# Editing a nanobody against a Gag P30 domain-containing protein

The target is the core shell protein Gag P30 domain-containing protein of Chiloscyllium punctatum, possibly just one domain of it.

Target sequence: MVILGIKEAAPRSQNFVKSFEVRQEKDETPSAFLKRLKEATRKYSGMDPDNPLAEGLLKVQFVTKSWPDIQKKLQKLDGWSERQMEELLREAQKVYVKRED

Starting nanobody (VHH), numbered sequentially along the chain: QVQLQESGGGLVQAGGSLRLSCAASGTISSINIMGWYRQAPGKEREFVAAIFNLGVRTYADSVKGRFTISRDNAKNTVYLQMNSLKPEDTAVYYCAVPDVDLRRNTAGIYWGQGTQVTVSS

Modelled complex:
């Protein structure tokens, strides 16, 4: 959908840009954040979150839009771009839970 | 604005390989996504593969394991290595670059002119 023809891009492009405005809130769990990202992608781009293009976008947004401590952890993972979203979510949860230690 | 130039198409026998290239020039997008779509006669344009900033790659199920997308950031060029080609892969292949500019709050898609890939049985 994001790669559709230019004549379809203007209304979908403006909606698509709004999906990039979603950022994790400090006390939001990583699972809740991922859910909001999926909802924003569906709402603003019209893509099914299971679509391969949507999956790639979600992974990038999850890693780059998480709260700074989680973002730092995820970007330091060797080969994170090739890891499954489930693994990235597990690593994010480890950071989130440890904040109280 | 982004200009896209595809190359590398041609005629190849089933089982063969081709490597497509797409060079991009123009304004740099903060979301650096490049991809390939294809359209066979009488069919809708369909997704093939995309490569995202930071190296994330996605593929359509129909090409997984046979096609590999890669990018040379220094040259702003994306490649599609197509192996084990089948007659079903016959199509015009289009390079596509989403243009997402968060500073201007605009988004769009730039398409190349397309390159023909024909796979004979």
């Amino acid at each position: 959908m994001v790669i559709l023809g230019i004549k379809e891009a203007a209304p979908r492009s403006q909606n698509f840009v709004k999906s990039f405005e979603v950022r994790q809130e400090k006390d939001e769990t990583p699972s809740a954040f991922l859910k909001r990202l999926k909802e924003a992608t569906r709402k603003y781009s019209g893509m099914d979150p299971d679509n391969p293009l949507a999956e790639g976008l979600l992974k990038v947004q999850f890693v780059t839009k998480s709260w700074p401590d989680i973002q730092k952890k995820l970007q330091k993972l060797d080969g994170w771009s090739e890891r499954q979203m489930e693994e990235l979510l597990r690593e994010a949860q480890k950071v989130y839970v440890k904040r109280e230690d | 604005q982004v200009q896209l130039q595809e190359s590398g198409g041609g005629l190849v026998q089933a089982g063969g390989s081709l490597r497509l290239s797409c060079a991009a020039s123009g304004t740099i997008s903060s979301i650096n996504i490049m991809g390939w779509y294809r359209q066979a006669p009488g069919k809708e344009r369909e997704f093939v593969a995309a490569i995202f900033n930071l190296g994330v790659r996605t593929y359509a199920d129909s090409v997984k394991g046979r096609f590999t997308i890669s990018r040379d950031n220094a040259k702003n060029t994306v490649y599609l290595q197509m192996n084990s080609l089948k007659p079903e892969d016959t199509a015009v292949y289009y390079c596509a670059v989403p243009d997402v500019d968060l500073r201007r709050n605009t988004a769009g898609i730039y398409w190349g002119q397309g390159t023909q890939v024909t796979v004979s049985s």

However plausible they look, all structures and binding effects here are computed, not measured.

## Step 1: L54P and G55L

The starting nanobody is the current lead. In its CDR2, L54 rests against target W80 and G55 grazes target S81. Bearing the L54P and G55L substitutions, the binder is predicted to bind the target far less strongly, and both edits are dropped. No reliable binding position emerges. Proline restricts the backbone just as the flexible glycine is removed, so the loop may lose its shape.

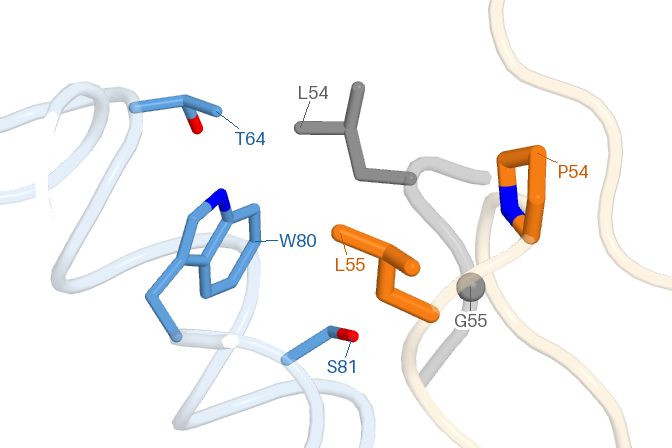
L54P and G55L, overlaid on the earlier pose near target T64, W80 and S81, with old side chains gray, new ones orange and target residues blue, as in all close-ups. These views use one predicted model apiece and draw its polar contacts as dashes; the description keeps to bonds found in a majority of the models.

## Step 2: I33Y, F52S and V100A

Binder I33 (CDR1) has no steady partner, F52 (CDR2) covers target L53, G56, L57 and V60, and V100 (CDR3) meets target F16, V17 and F20. Predicted binding for this variant shows a loss relative to the current lead, which stays. The model cannot place it with confidence. Shrinking both F52 and V100 probably leaves hydrophobic target surface uncovered, though the tyrosine may contribute.

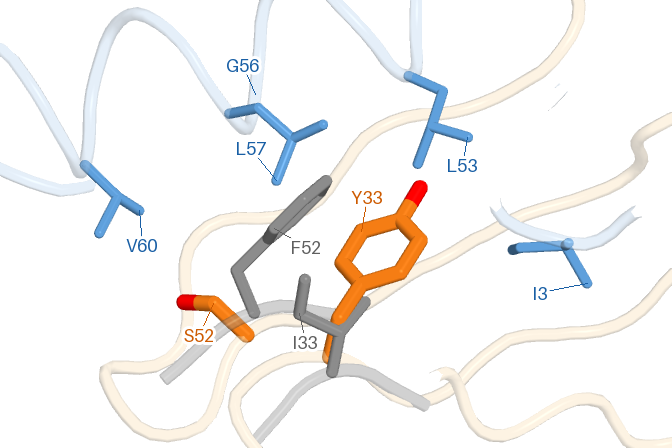
F52S and I33Y, overlaid on the earlier pose near target I3, L53, G56, L57 and V60.

## Step 3: F52I and T58V

Alongside the helix contacts of binder F52, T58 in CDR2 lies against target P52 and hydrogen-bonds to its backbone. Under F52I and T58V, the predicted affinity moves downward, so neither is kept. The docking is uncertain. Valine resembles threonine in shape but lacks its hydroxyl, and isoleucine lacks the broad face of phenylalanine; either difference could matter.

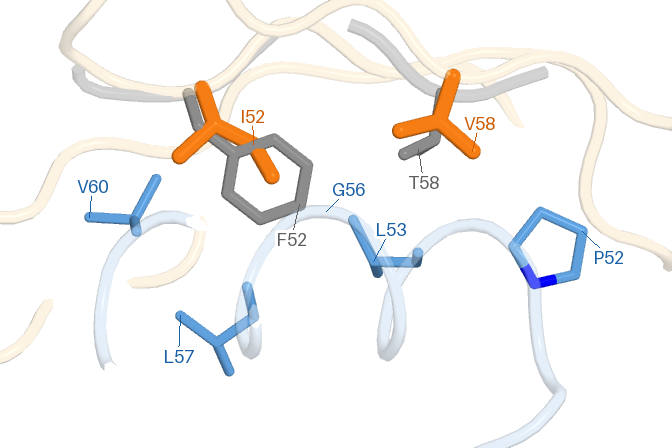
F52I and T58V with target P52, L53, G56, L57 and V60.

## Step 4: G55D and N105R

Binder G55 only brushes target S81, and N105 in CDR3 only brushes target V17. Bearing G55D and N105R, the binder is expected to bind more strongly, and it becomes the current lead. R105 lies along target V17 and forms a salt bridge with target E21, while D55 stays marginal. Arginine suits a hydrophobic residue flanked by an acid, having a long stem and a positive tip, but the gain cannot be divided between the edits.

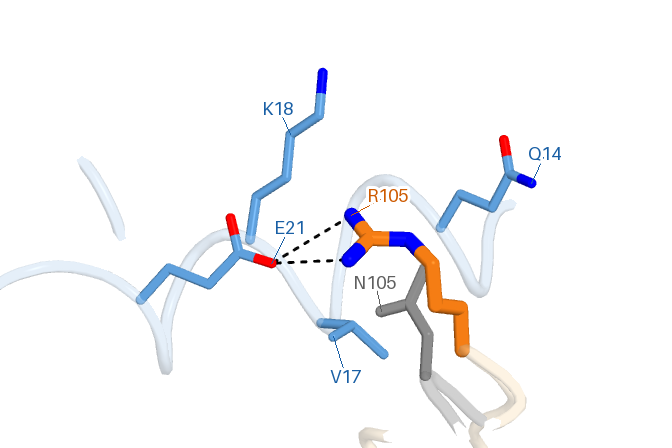
N105R with target Q14, V17, K18 and E21.

## Step 5: D55Q

The binder's new D55 has just a light contact with target S81. For the D55Q variant, the computed result is a large loss in binding, and aspartate stays. No dependable complex is found. So faint a contact does not explain this sensitivity; aspartate may favor a CDR2 turn that glutamine supports less well.

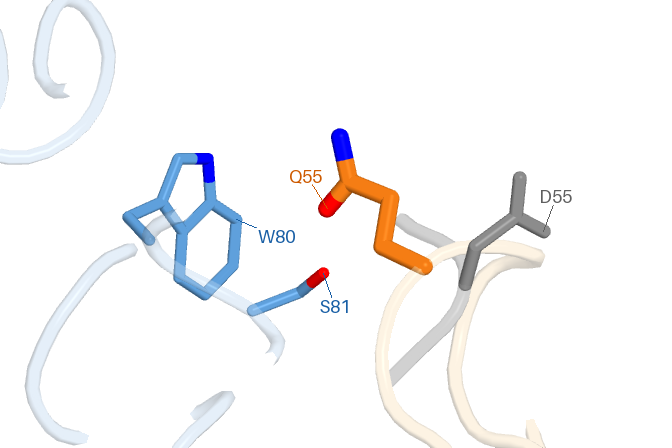
D55Q, overlaid on the earlier pose near target W80 and S81.

## Step 6: T58S, Y59T and D101L

Binder T58 holds target P52 through contact and a backbone hydrogen bond. Y59 (CDR2) skims the same proline, and D101 (CDR3) skims target V17. Under these edits, the modelled affinity falls, and the current lead stands. The binder docks differently: L101 reaches target F16, but S58 and T59 have no lasting partners. The new hydrophobic contact apparently fails to repay the lost hold on target P52.

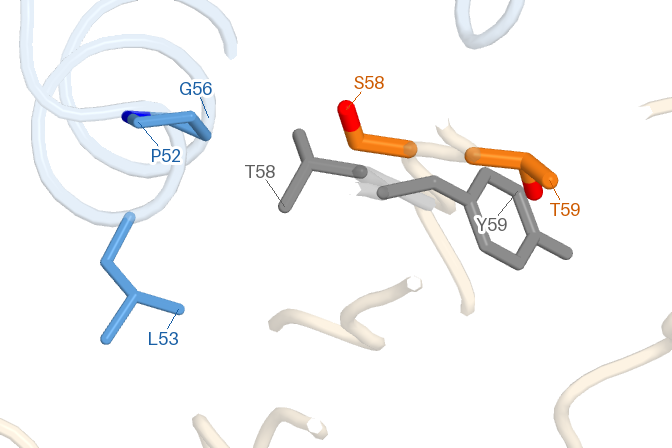
T58S and Y59T with target P52, L53 and G56.

## Step 7: Y59R and R105E

Binder Y59 is at the fringe of target P52, while R105 contacts target V17 and pairs with target E21. Bearing Y59R and R105E, the binder is predicted to bind much less strongly, and the pair is discarded. Its placement is unresolved. Glutamate would face target E21 with a like charge, so repulsion is plausible, although Y59R is not tested separately.

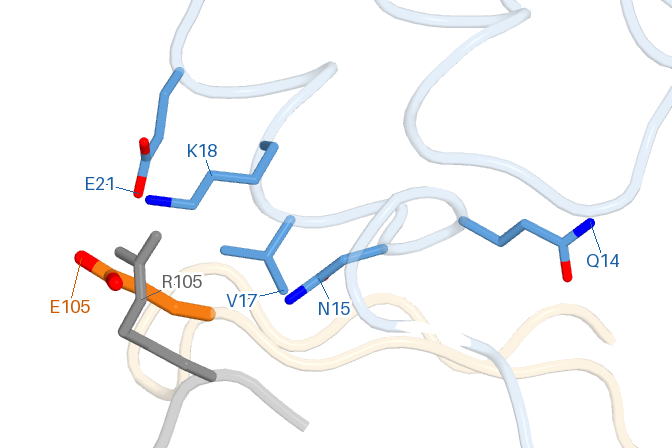
R105E with target Q14, N15, V17, K18 and E21.

## Step 8: F52L and V100W

Binder F52 spans target L53, G56, L57 and V60, and V100 sits against target F16 and F20. Computed binding shows a large loss relative to the current lead, so both original residues remain. No trustworthy arrangement appears. Hydrophobicity alone seems insufficient: leucine may underfill one site while tryptophan crowds the other.

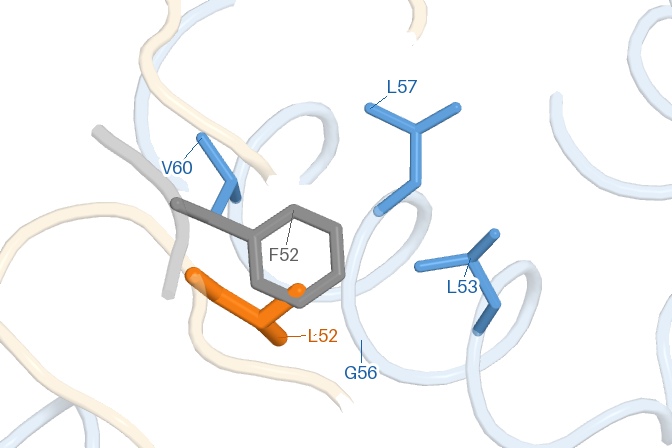
F52L with target L53, G56, L57 and V60.

## Step 9: Y110I

Y110, at the end of the binder's CDR3, leans on target K7. Under Y110I, the predicted affinity drops steeply, and the edit is rejected. The model settles on no clear docking. A flat aromatic ring can cradle the long lysine side chain, which branched isoleucine probably does poorly; the tyrosine may also support its own loop.

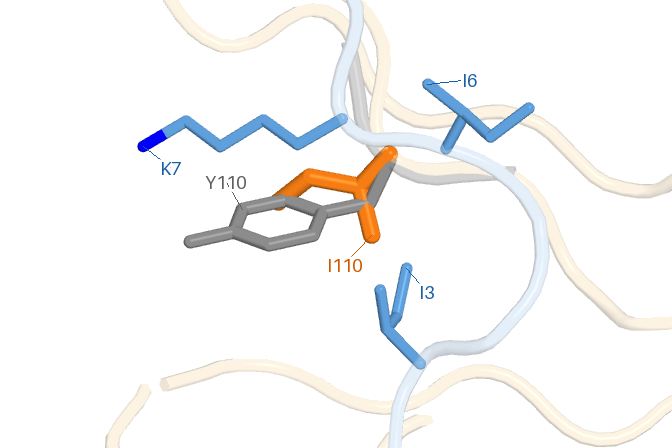
Y110I, overlaid on the earlier pose near target I3, I6 and K7.

## Step 10: V56A, A107L and G108M

Binder V56 (CDR2) nestles among target K59, V60, W80 and S81. In CDR3, A107 meets target S13 and F16, and G108 grazes target K7, E8 and A10. Bearing all three substitutions, the binder is expected to bind far less strongly, and none is retained. It cannot be positioned reliably. Alanine may leave a gap at one site while leucine and methionine overfill another.

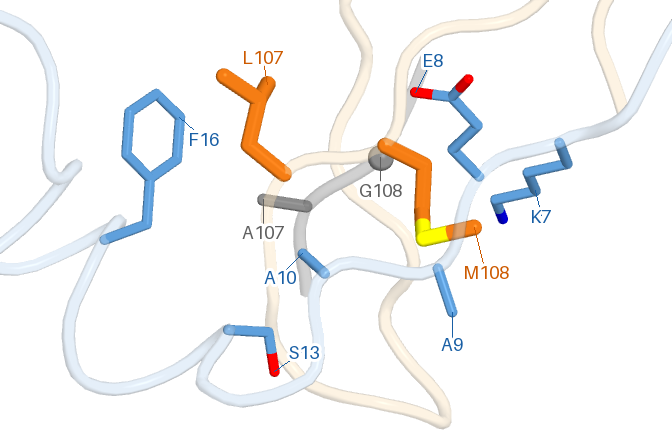
A107L and G108M, overlaid on the earlier pose near target K7, E8, A9, A10, S13 and F16.

## Step 11: P98L

P98, near the start of the binder's CDR3, makes no consistent target contact. For the P98L variant, the predicted result is a gain in binding, making it the current lead. L98 now rests on target F16, although binder L102 leaves target F20 and binder R105 leaves target V17. This lone edit earns the credit, probably because leucine reaches an aromatic surface that proline cannot, and perhaps because it frees the backbone.

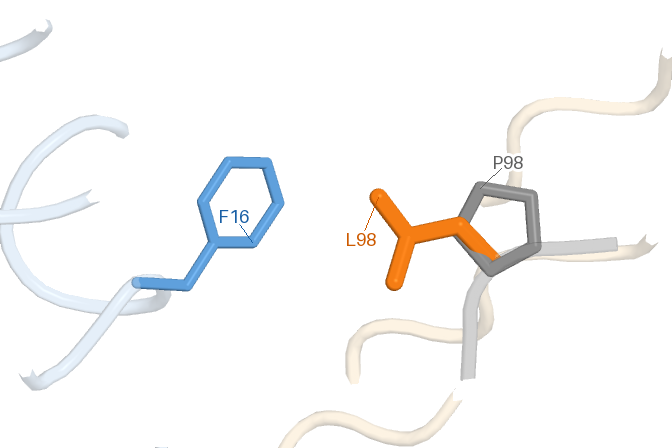
P98L with target F16.

## Step 12: I33K, L102I and G108R

Binder I33 brushes target F16, L102 (CDR3) lies against target V17, and G108 has no steady partner. Under these edits, the computed affinity falls sharply, and the current lead is unchanged. Neither K33 nor R108 finds a stable contact, and I102 switches to target F20. Binder A107 gains target S13, but binder I31, F47 and F52 lose target F20, L53 and V60, respectively. Unpaired charges near a hydrophobic surface may be unsettling the interface.

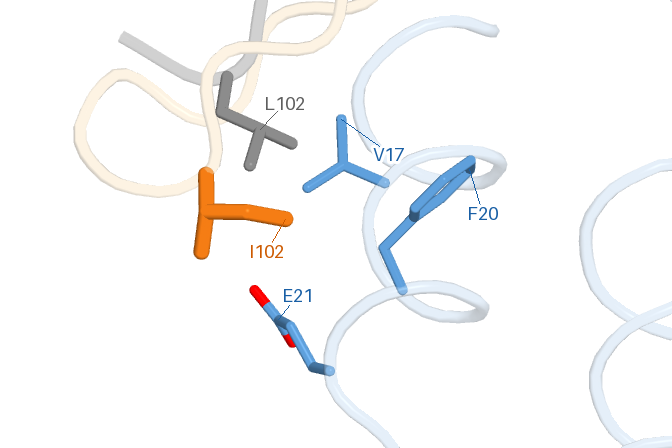
L102I with target V17, F20 and E21.

## Step 13: V56Q

Binder V56 is enclosed by target G56, K59, V60, W80 and S81. Bearing the V56Q substitution, the binder is predicted to bind much less strongly, so valine stays. No credible bound position results. Glutamine is probably too long and polar for this hollow. Together with the alanine variant, this suggests that the site needs a compact hydrophobic group large enough to fill it.

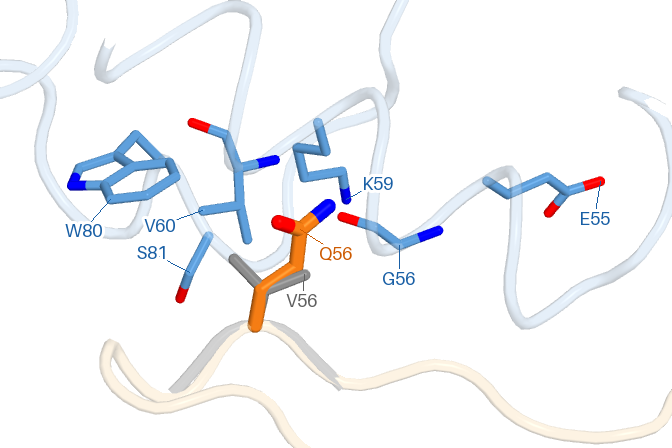
V56Q, overlaid on the earlier pose near target E55, G56, K59, V60, W80 and S81.

## Step 14: I33V, R105N and A107T

Binder I33 grazes target F16, R105 forms a salt bridge with target E21, and A107 grazes target F16 and V17. Modelled binding for this variant shows a gain, and it takes over as the current lead. The binder shifts, bringing V33 onto target L53, N105 onto target Q14 and V17, and T107 onto target F16. Binder F47 loses target L53, and binder F52 loses target V60. Compact side chains may allow a better overall fit. No edit can be singled out, but the salt bridge appears dispensable here.

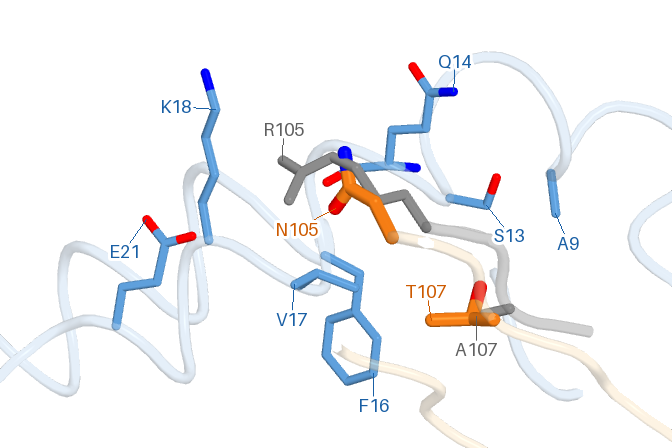
R105N and A107T with target A9, S13, Q14, F16, V17, K18 and E21.

## Step 15: F52I, L102M and T107K

Binder F52 covers target L53, G56 and L57, L102 contacts target V17, and T107 contacts target F16. Under these edits, the expected affinity moves far downward, and all are dropped. The complex is poorly defined. Every variant lacking the binder's F52 ring has been predicted to bind more weakly, though always with other edits; here a long, charged lysine beside target F16 is another suspect.

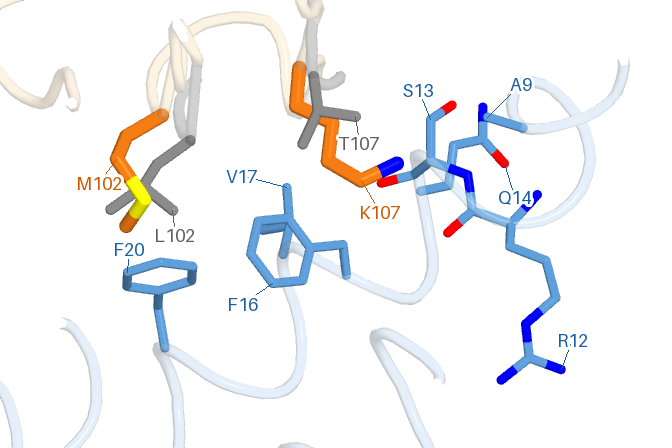
T107K and L102M, overlaid on the earlier pose near target A9, R12, S13, Q14, F16, V17 and F20.

## Step 16: V56D and T107Y

Binder V56 fills the hollow beside target V60 and W80, and T107 adjoins target F16. Bearing V56D and T107Y, the binder is computed to bind far less strongly, leaving the current lead in place. Its docking is again unreliable. Burying aspartate is probably costly even near target K59, and tyrosine may be too bulky for the space beside target F16.

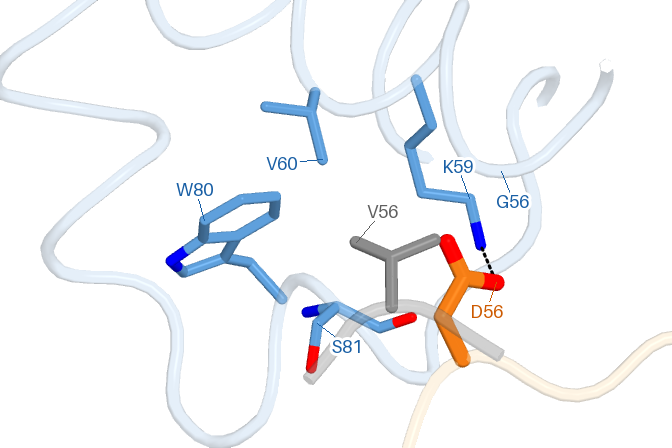
V56D with target G56, K59, V60, W80 and S81.

## Step 17: D55G and T107A

Both edits restore starting residues. Binder D55 lightly touches target S81 and E82, and T107 rests on target F16. The predicted result is a large loss in binding, so the reversions are rejected. G55 and A107 keep those same partners, and binder F52 regains target V60. However, binder V33 loses target L53, and binder T58 loses its hydrogen bond to target P52. Aspartate, threonine or both may therefore help by positioning other residues.

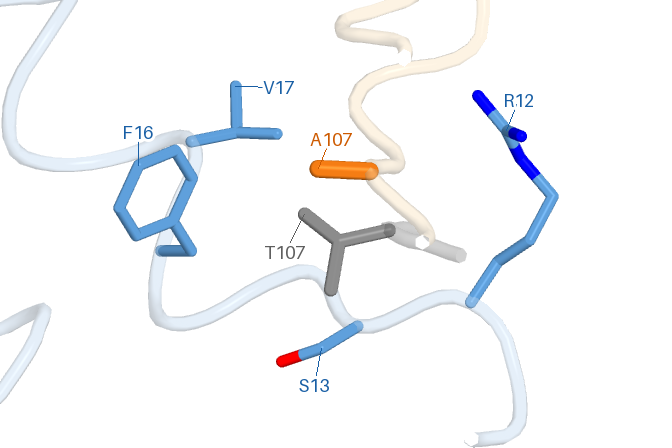
T107A with target R12, S13, F16 and V17.

## Step 18: T106I

T106 in the binder's CDR3 makes only glancing contact with target V17. Under T106I, the predicted affinity stays about the same, and the edit is not carried forward. I106 remains peripheral, which probably explains why its added hydrophobicity matters little. Elsewhere, binder framework residue Y37 gains a hydrogen bond to the backbone of target L4, with no evident benefit.

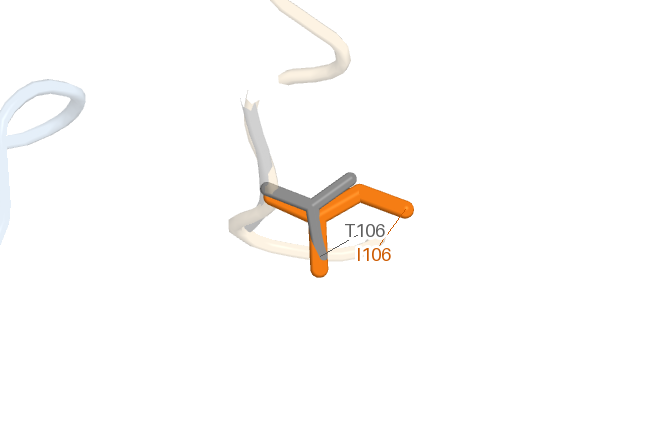
T106I, with no target residue close enough to be drawn.

## The resulting design and what the target favors

The best design comes from step 14 and differs from the start by I33V, G55D, P98L and A107T, with position 105 back at asparagine. It is predicted to bind far more strongly than the starting nanobody, through a confidently modelled interface.

Final sequence: QVQLQESGGGLVQAGGSLRLSCAASGTISSINVMGWYRQAPGKEREFVAAIFNLDVRTYADSVKGRFTISRDNAKNTVYLQMNSLKPEDTAVYYCAVLDVDLRRNTTGIYWGQGTQVTVSS

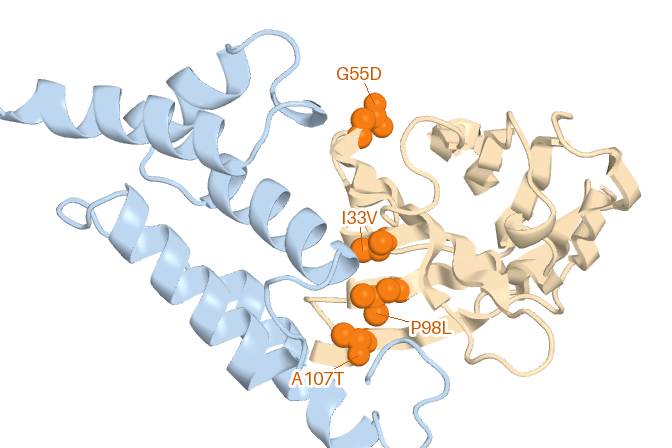
The whole final complex, with the target pale blue, the binder pale orange and side chains that differ from the start as orange spheres.

The predictions favor hydrophobic side chains of well-matched size on two helical patches. Around target F16, V17 and F20, the binder uses I31, L98, V100 and L102, with compact T107 and N105 alongside. Leucine at 98 is the only gain traced to a single edit.

Across target P52 to V60 and nearby W80, the predictions favor aromatic F52 and compact, nonpolar V56, supported by V33, F47 and L54. Threonine at binder position 58 supplies a hydrogen bond to the target's P52 backbone, and binder R57 pairs with target E82. Aspartate is preferred at binder position 55 despite little direct contact, as is tyrosine over isoleucine at 110. Binder framework residues Y37 and W111 cover the target's N-terminal I3 and L4.

The predictions argue against polar or charged residues at binder position 56. Less certainly, because the edits came in groups, they disfavor removing the ring at 52, resizing 100, replacing threonine at 58, putting an acid at 105, or adding large side chains at 107 and 108.